# A nanobody against a DUF2922 domain protein

The nanobody covered a surface formed mainly by β-strands and their adjoining loops on a DUF2922 domain-containing protein from Methylobacterium tardum. Lysine and arginine side chains bordered a hydrophobic patch, with a helix at one edge. All structures and outcomes here were computed predictions, not laboratory measurements.

Target sequence: MAYKITFRKGKRVSATKLWPCDLEAAIAHARAQLPLQRDQSGATSVSVTCERTGDVVFTCTEQPESLGV

Starting nanobody: QVQLVESGGGSVQAGGSLRLSCAASGTGYRIQSMGWFRQAPGKEREGVAALDTDNGSTYYADSVKGRFTVSLDNAKNTVYLQMNSLKPEDTALYYCAAVARERGYISDDDDPTYWGQGTQVTVSA

This is the structural model for those sequences.
């Protein structure tokens, strides 16, 4: 099973990458890469999608820590 | 449109080596990732290896780690798969894949995957 790892700034896709390994490894990689993509291109979220079906199987969104009222 | 052409498939005995090539062509596209997939008769297509074309990172399926190496020639937009210590279970149709975006395009949808037509690898016991 192949996956795509997609980074977004808001709704806009900033990068899409192929992942040839298992889903658990894809999720771990996606989580580890989100802070780097945030620093490089302002990414706010990452998703993992099954390449064959298009089903989204994981999503992680960065939340601003300093968002006060 | 991105077009992918695989070459280098063939027949070898177990323990042998092969090198697959995948040349990407197309104007106005930025390739973000390239990889290799395979499908044996009666099985689903599976991932073999992938390469992030922006930073050069490589990733491998457990079944090929230590035996296969993916690499990129940026000047030729060509990805390679060096396959060493081949086993009969590596017999499959090998496909190249690339994820690419049209330059200047802004999208809410993930970037499309382009596929080659495949090259056959056959490993005899």
């Amino acid at each position: 099973m192949a996956y795509k790892i997609t980074f977004r700034k808001g709704k806009r896709v900033s990068a899409t990458k192929l992942w040839p390994c298992d889903l658990e490894a894809a999720i771990a990689h996606a989580r580890a890469q989100l802070p780097l993509q945030r620093d490089q291109s302002g990414a706010t979220s990452v998703s993992v999608t099954c390449e064959r079906t298009g089903d989204v199987v994981f999503t992680c969104t960065e939340q601003p820590e300093s968002l006060g009222v | 449109q991105v077009q992918l052409v695989e070459s280098g498939g063939g027949s070898v005995q177990a323990g042998g080596s092969l090198r697959l090539s995948c040349a990407a062509s197309g104007t106005g596209y930025r390739i973000q990732s390239m990889g290799w997939f395979r499908q044996a008769p009666g099985k689903e297509r599976e991932g073999v290896a992938a390469l992030d074309t922006d930073n050069g990172s490589t990733y491998y399926a457990d079944s090929v780690k230590g035996r296969f190496t993916v690499s990129l020639d940026n000047a030729k937009n060509t990805v390679y798969l060096q396959m060493n210590s081949l086993k009969p279970e590596d017999t499959a149709l090998y496909y190249c894949a690339a994820v690419a975006r049209e330059r200047g395009y802004i999208s809410d949808d993930d970037d499309p995957t382009y596929w080659g037509q495949g090259t056959q690898v056959t490993v005899s016991a």

Residues were numbered sequentially along each chain, without an antibody numbering scheme. Each round was compared with the parent, the best design up to that point.

## CDR3 and the contacts around target Lys17

Round 1 tested D110P in CDR3, where the aspartate had formed a salt bridge with target Lys4 and rested against Thr6. The modelled interface improved, and the variant became the parent. Proline kept the Thr6 contact without the salt bridge. Its ring restricts the backbone, which may have steadied the loop enough to outweigh the lost charge pair.

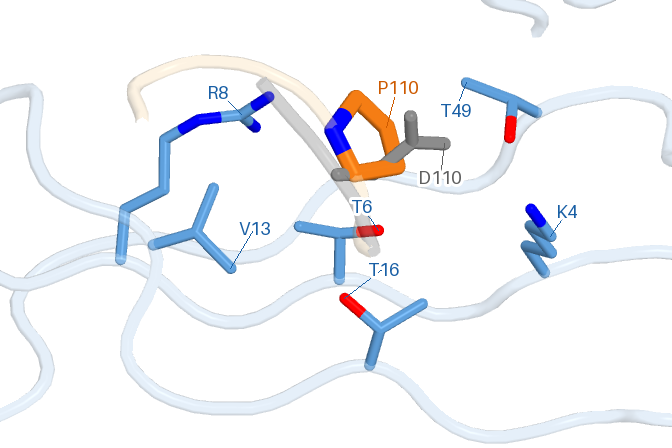
D110P near target Lys4 and Thr6, with the old side chain gray, the new one orange and target residues blue. Here and below, any dashes link polar atoms that lie close in one sampled model; only those that persist from model to model count as bonds in the text.

In round 2, D52Q replaced a CDR2 aspartate that lay against target Lys17 and paired with its charge. The modelled interface deteriorated. Glutamine still touched Lys17 and hydrogen-bonded to the target's Leu18 backbone, but the salt bridge disappeared, as did the backbone bond from binder Gln32 to Lys17. A neutral amide was probably a poor substitute beside this lysine.

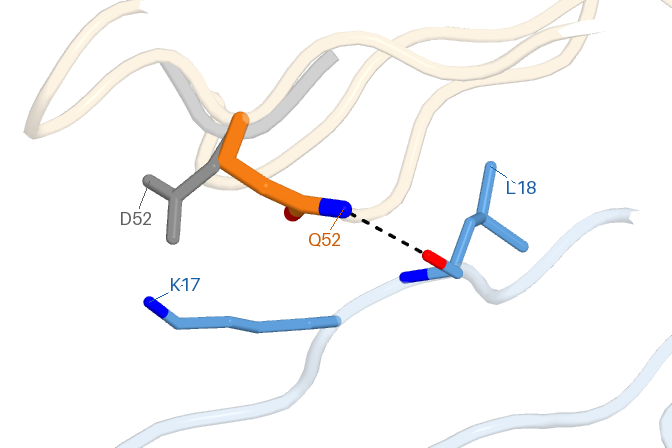
D52Q with target Lys17 and Leu18.

Round 3 made the CDR1 swap Q32Y. The glutamine had bonded to the backbone of target Thr16 and, through its own backbone, to Lys17. The modelled interface was essentially unchanged, so the parent stayed. Tyrosine retained the Lys17 bond, leaned on Ala15 and bonded to the Ser14 backbone instead of Thr16, apparently an even trade. Binder Asp62 also came near the like-charged target Asp22.

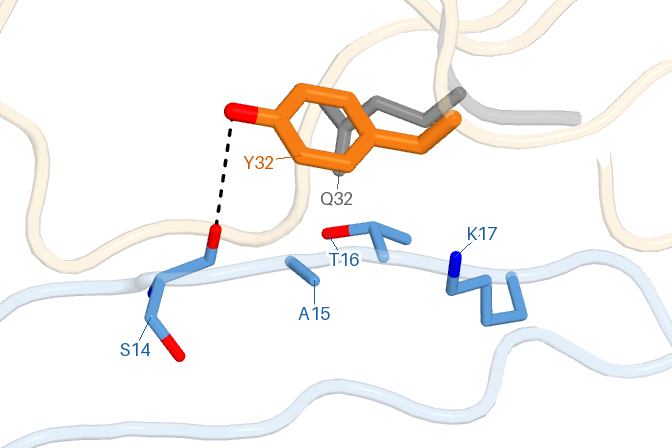
Q32Y beside target Ser14, Ala15, Thr16 and Lys17.

## Binder Ser33 and the strand contacts

Round 4 combined Y29F/S33Q/D109R/D111N. In CDR1, Tyr29 had no stable target contact, while Ser33 sat against target Lys17 and Leu18 and bonded to the Leu18 backbone. In CDR3, Asp109 grazed target Arg8 and Val13, and Asp111 had backbone bonds to Lys4 and Thr16, also touching Thr16 and bonding to it through its side chain. A large deterioration of the modelled interface followed. Asn111 lost that side-chain bond, and the other swapped positions kept their contacts. Elsewhere, binder Gln32, Ala50 and Arg101 lost contacts with Lys17, Leu18 and Val13, respectively. Removing negative charge near a basic surface may have contributed, but no swap was isolated.

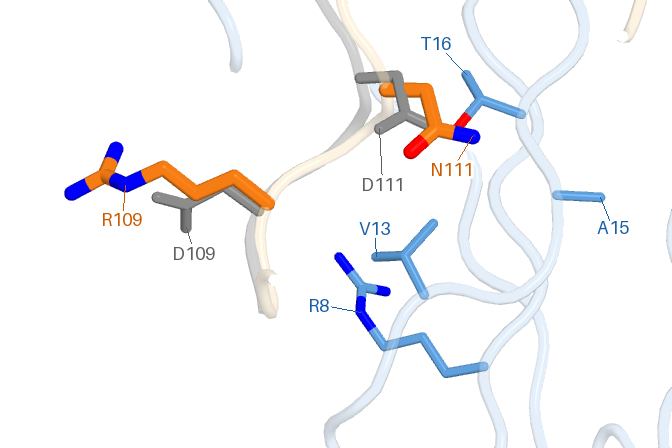
D111N and D109R with target Arg8, Val13, Ala15 and Thr16.

S33R/Y59I/R101K/D108G followed in round 5. Besides Ser33, it replaced Tyr59, which lay on target Trp19, Pro20 and His29; Arg101, which touched Val13 and bonded to its backbone; and Asp108, which touched Lys11 and made a backbone bond to Arg8. The modelled interface deteriorated severely, and the nanobody could no longer be placed reliably. With no dependable contacts to inspect, the cause remained unknown.

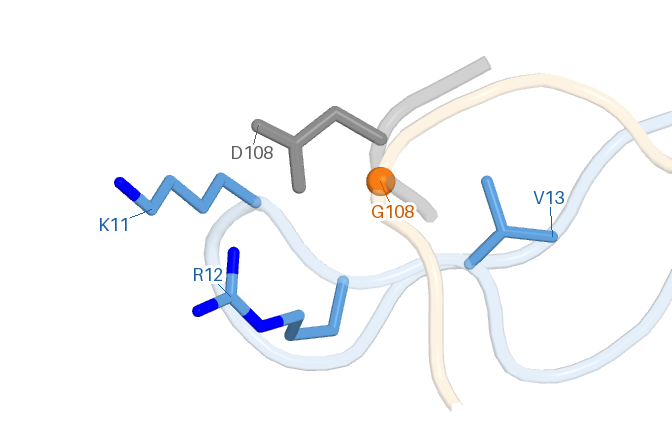
D108G near target Lys11, Arg12 and Val13, with the variant laid onto the parent's pose.

Round 6 paired S33D/S107A, changing the serine beside target Lys17 and Leu18 and a CDR3 serine bonded backbone to backbone with Val13. The modelled interface deteriorated sharply. Ala107 preserved its bond. Asp33 kept the Lys17 contact and the Leu18 backbone bond but no longer nestled against Leu18, and binder Gln32 lost its Lys17 bond. A charge next to the leucine was a plausible, though unproven, cause.

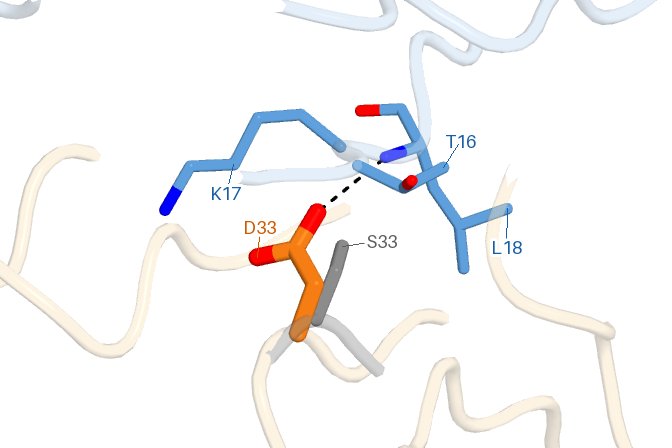
S33D with target Thr16, Lys17 and Leu18.

Round 7 introduced Y59R/S107N/P112T/T113Y. Tyr59 had covered the target's Trp19 patch and Ser107 had paired with Val13, while Pro112 brushed Lys4 and Thr113 hydrogen-bonded to it. The modelled interface deteriorated. Tyr113 spread over target Ala2, Tyr3, Leu18 and Glu51, and Arg59 bonded to the Leu18 backbone but left His29. Asn107 and Thr112 made no lasting contact. Binder Phe37 and Gly47 reached Pro20, while Gln32 lost its hydrogen bonds and Asp54 its salt bridge with Lys17. The new contacts seemingly failed to repay those lost along the strand.

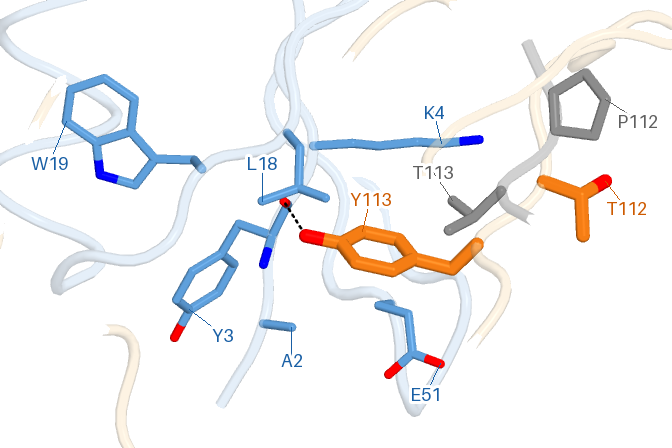
T113Y and P112T with target Ala2, Tyr3, Lys4, Leu18, Trp19 and Glu51.

## Target Arg12 to Leu18

In round 8, I106E replaced a CDR3 isoleucine resting on target Arg12. The modelled interface held level, and the swap was not kept. Glutamate maintained the contact and added a salt bridge, while binder Gly47 gained a backbone bond to target Pro20. Exposed charge pairs compete with water, which might explain the lack of benefit.

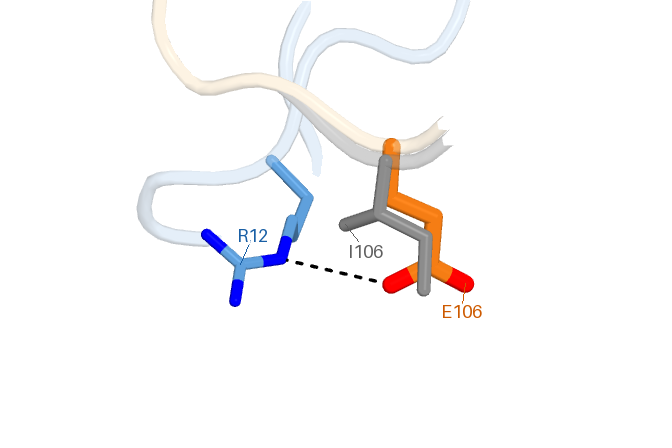
I106E beside target Arg12.

Round 9 tested Q32T/P110D, altering the glutamine bonded to target Thr16 and Lys17 and the proline on Thr6. The result was a deterioration of the modelled interface. Thr32 reproduced the glutamine's bonds and Asp110 restored the Lys4 salt bridge, but binder Asp111 lost its side-chain bond to Thr16. This agreed with the preference for proline in round 1, although Q32T may have contributed.

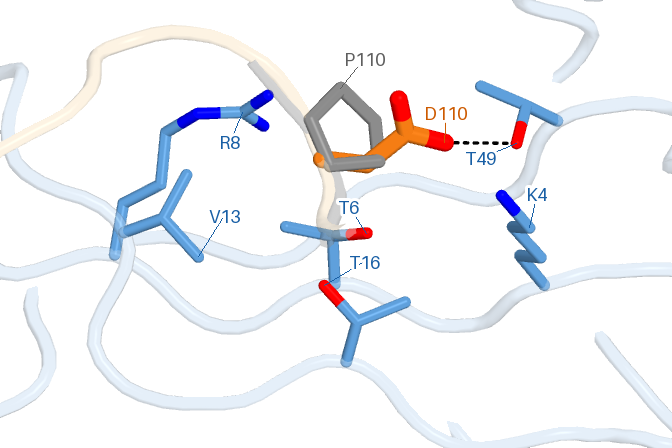
P110D near target Lys4, Thr6 and Thr16.

G35Y, in round 10, replaced a CDR1 glycine that made only glancing contact with target Leu18. The modelled interface deteriorated greatly. Tyrosine pressed on Leu18 and bonded to its backbone, and new contacts appeared with target Lys4, Pro20 and Cys21. However, binder Ser33 lost its Leu18 bond and Lys17 contact, and Gln32 its Lys17 bond. The ring probably displaced CDR1 from the strand.

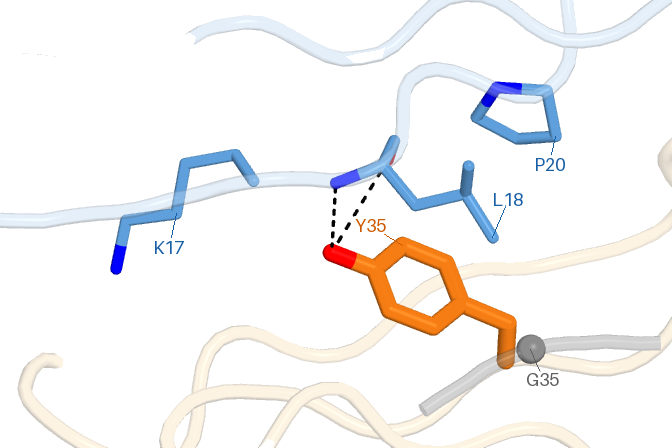
G35Y with target Lys17, Leu18 and Pro20.

Round 11 made the swap R101W, at the arginine that touched target Val13 and bonded to its backbone. Here the modelled interface deteriorated. Tryptophan found no stable contact, suggesting that its rigid ring could not follow the arginine's flexible reach.

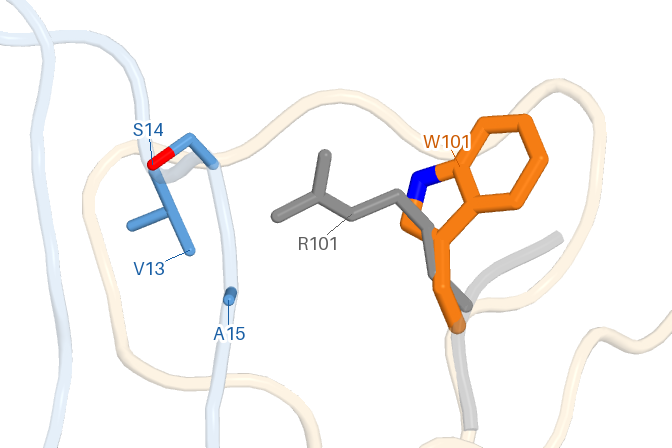
R101W near target Val13, Ser14 and Ala15.

## The Trp19 patch and the flanking loops

Round 12 combined Q32Y/Y59F/E102R/I106E. Gln32 had bonded to target Thr16 and Lys17, Tyr59 had lain on Trp19, Pro20 and His29, Glu102 had no stable contact, and Ile106 had touched Arg12. Together the swaps improved the modelled interface, and all passed into the new parent. Tyr32 rested on Ala15 and kept the Lys17 bond, Phe59 covered the same patch, Arg102 stayed uninvolved, and Glu106 formed a salt bridge with Arg12. Binder Ala50 left Pro20, and Asp62 approached target Asp22. Since Q32Y and I106E had each been neutral alone, the gain could have come from the other swaps or from the combination.

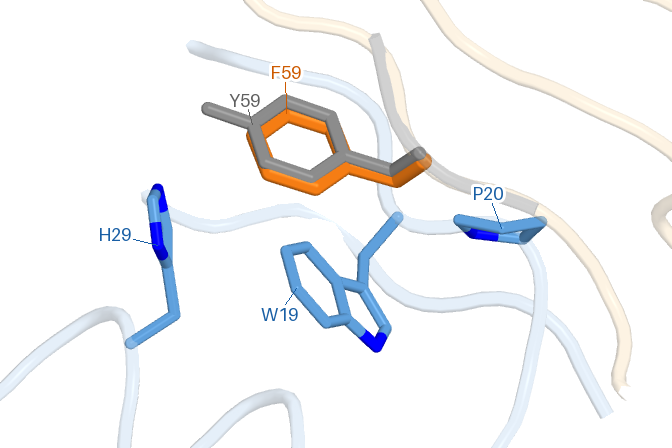
Y59F against target Trp19, Pro20 and His29.

Round 13 tried F59L/D108E/D109N/P110A. Phe59 had covered the Trp19 patch, Asp108 had contacted target Arg8 and Lys11, Asp109 had skimmed Arg8 and Val13, and Pro110 had rested on Thr6. The modelled interface suffered a large deterioration. Leu59 no longer reached His29, whereas the swapped CDR3 positions kept their contacts. Loss of the aromatic ring or of proline's rigidity could have mattered, but the contacts did not settle this.

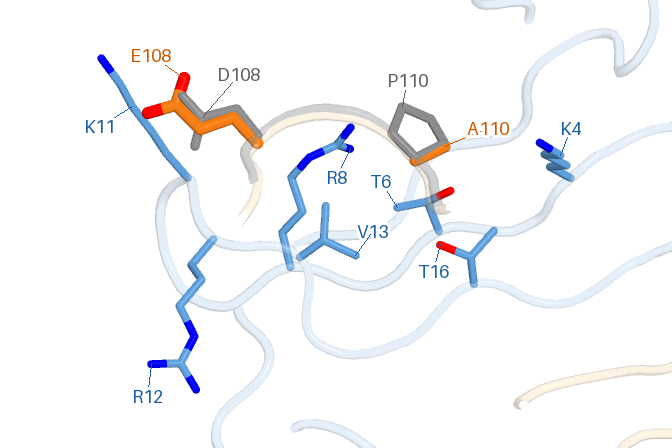
P110A and D108E near target Lys4, Thr6, Arg8 and Lys11.

Round 14 applied D52Q to the current parent, replacing the aspartate paired with target Lys17. The modelled interface deteriorated steeply. Glutamine again traded the salt bridge for a bond to the Leu18 backbone, and binder Tyr32 lost its Lys17 bond, although Ala50 regained Pro20. The repeated pattern suggested that the charge pair also helped hold the lysine in place for CDR1.

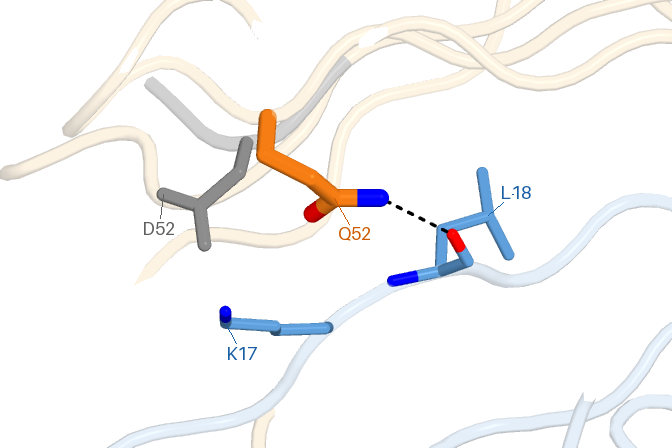
D52Q beside target Lys17 and Leu18.

In round 15, S33F alone replaced the serine fitted against target Lys17 and Leu18. A severe deterioration of the modelled interface resulted. Phenylalanine touched Leu18 and Trp19 but gave up Lys17 and the bond to the Leu18 backbone. Binder Ala50 moved from Leu18 to Pro20, and Phe59 left His29. The site appeared to suit a small, neutral hydrogen-bonding residue, consistent with the earlier variants carrying glutamine, arginine or aspartate.

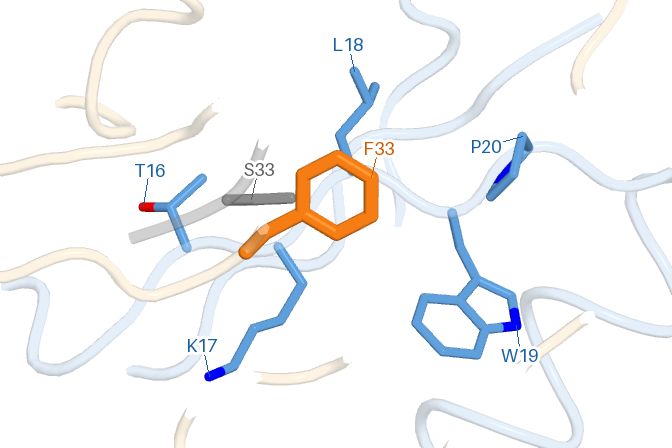
S33F along target Thr16 to Pro20.

Round 16 tested N55D/F59Y in CDR2, where Asn55 had no stable contact and Phe59 lay on target Trp19, Pro20 and His29. The modelled interface deteriorated markedly. Asp55 bonded to target Gln33, Tyr59 touched Trp19 and Cys21 but not Pro20 or His29, and binder Ser33 and Ala50 no longer lay against Leu18. Tyrosine had fitted this patch in earlier parents, so the new Asp55 bond may have drawn the loop aside, though the swaps were not separated.

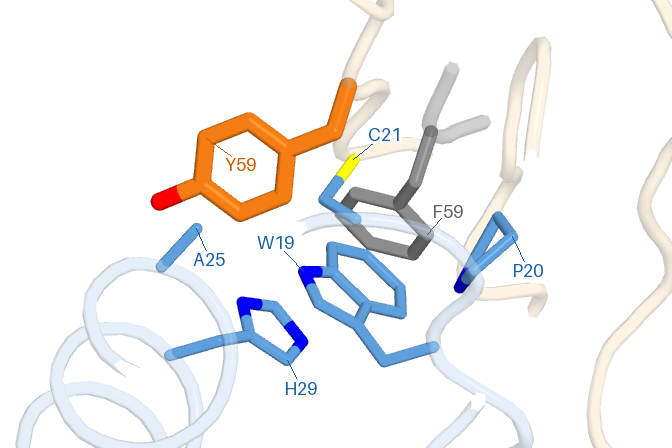
F59Y with target Trp19, Pro20, Cys21 and His29.

Round 17 paired D108E/D111H in CDR3. Asp108 had contacted target Arg8 and Lys11, and Asp111 had bonded to Lys4 and Thr16. The modelled interface improved, and both swaps were kept. Glu108 preserved its contacts. His111 retained the backbone bonds and, although the side-chain bond to Thr16 went, lay across Val13, Ala15 and Thr16. Binder Arg101 ceased to rest on Val13, and Thr113 lost a bond to Glu51. Broader coverage by the histidine ring was a plausible source of the gain, but it was not tested alone.

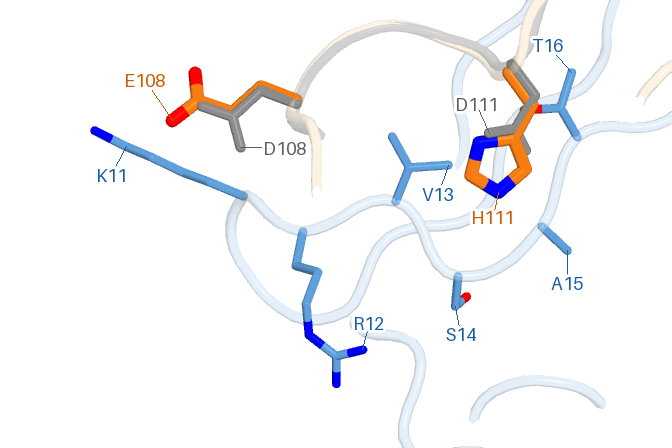
D111H and D108E along target Lys11 to Thr16.

## The overall interface

The best design came from round 17 and carried Q32Y/Y59F/E102R/I106E/D108E/D110P/D111H. Its modelled interface was confidently predicted and greatly improved over the start.

Final nanobody: QVQLVESGGGSVQAGGSLRLSCAASGTGYRIYSMGWFRQAPGKEREGVAALDTDNGSTFYADSVKGRFTVSLDNAKNTVYLQMNSLKPEDTALYYCAAVARRRGYESEDPHPTYWGQGTQVTVSA

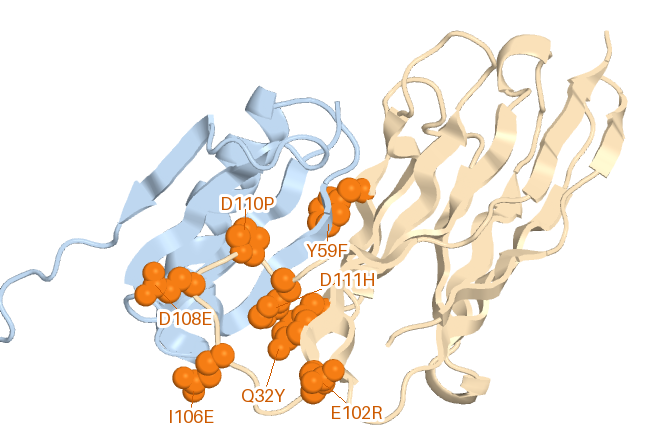
The final complex, with the target pale blue, the binder pale orange and side chains that differ from the start as orange spheres.

The predictions favored a binder that followed the target from Val13 to Leu18, with backbone bonds from binder positions 32, 107 and 111. Target Lys17 called for an acid at position 52, supported by Asp54. Around Leu18, the preference was for a small, neutral Ser33 and room at Gly35, with Phe37, Ala50 and Val99 providing hydrophobic cover. An aromatic ring at position 59 suited Trp19, Pro20 and His29. In CDR3, proline was favored at 110 and arginine over tryptophan at 101, while histidine at 111 and glutamates at 106 and 108 brought gains only in combinations.

The predictions argued against bulk at positions 33 and 35, against neutralizing Asp52, and against adding contacts at the expense of hydrogen bonds along the target strand.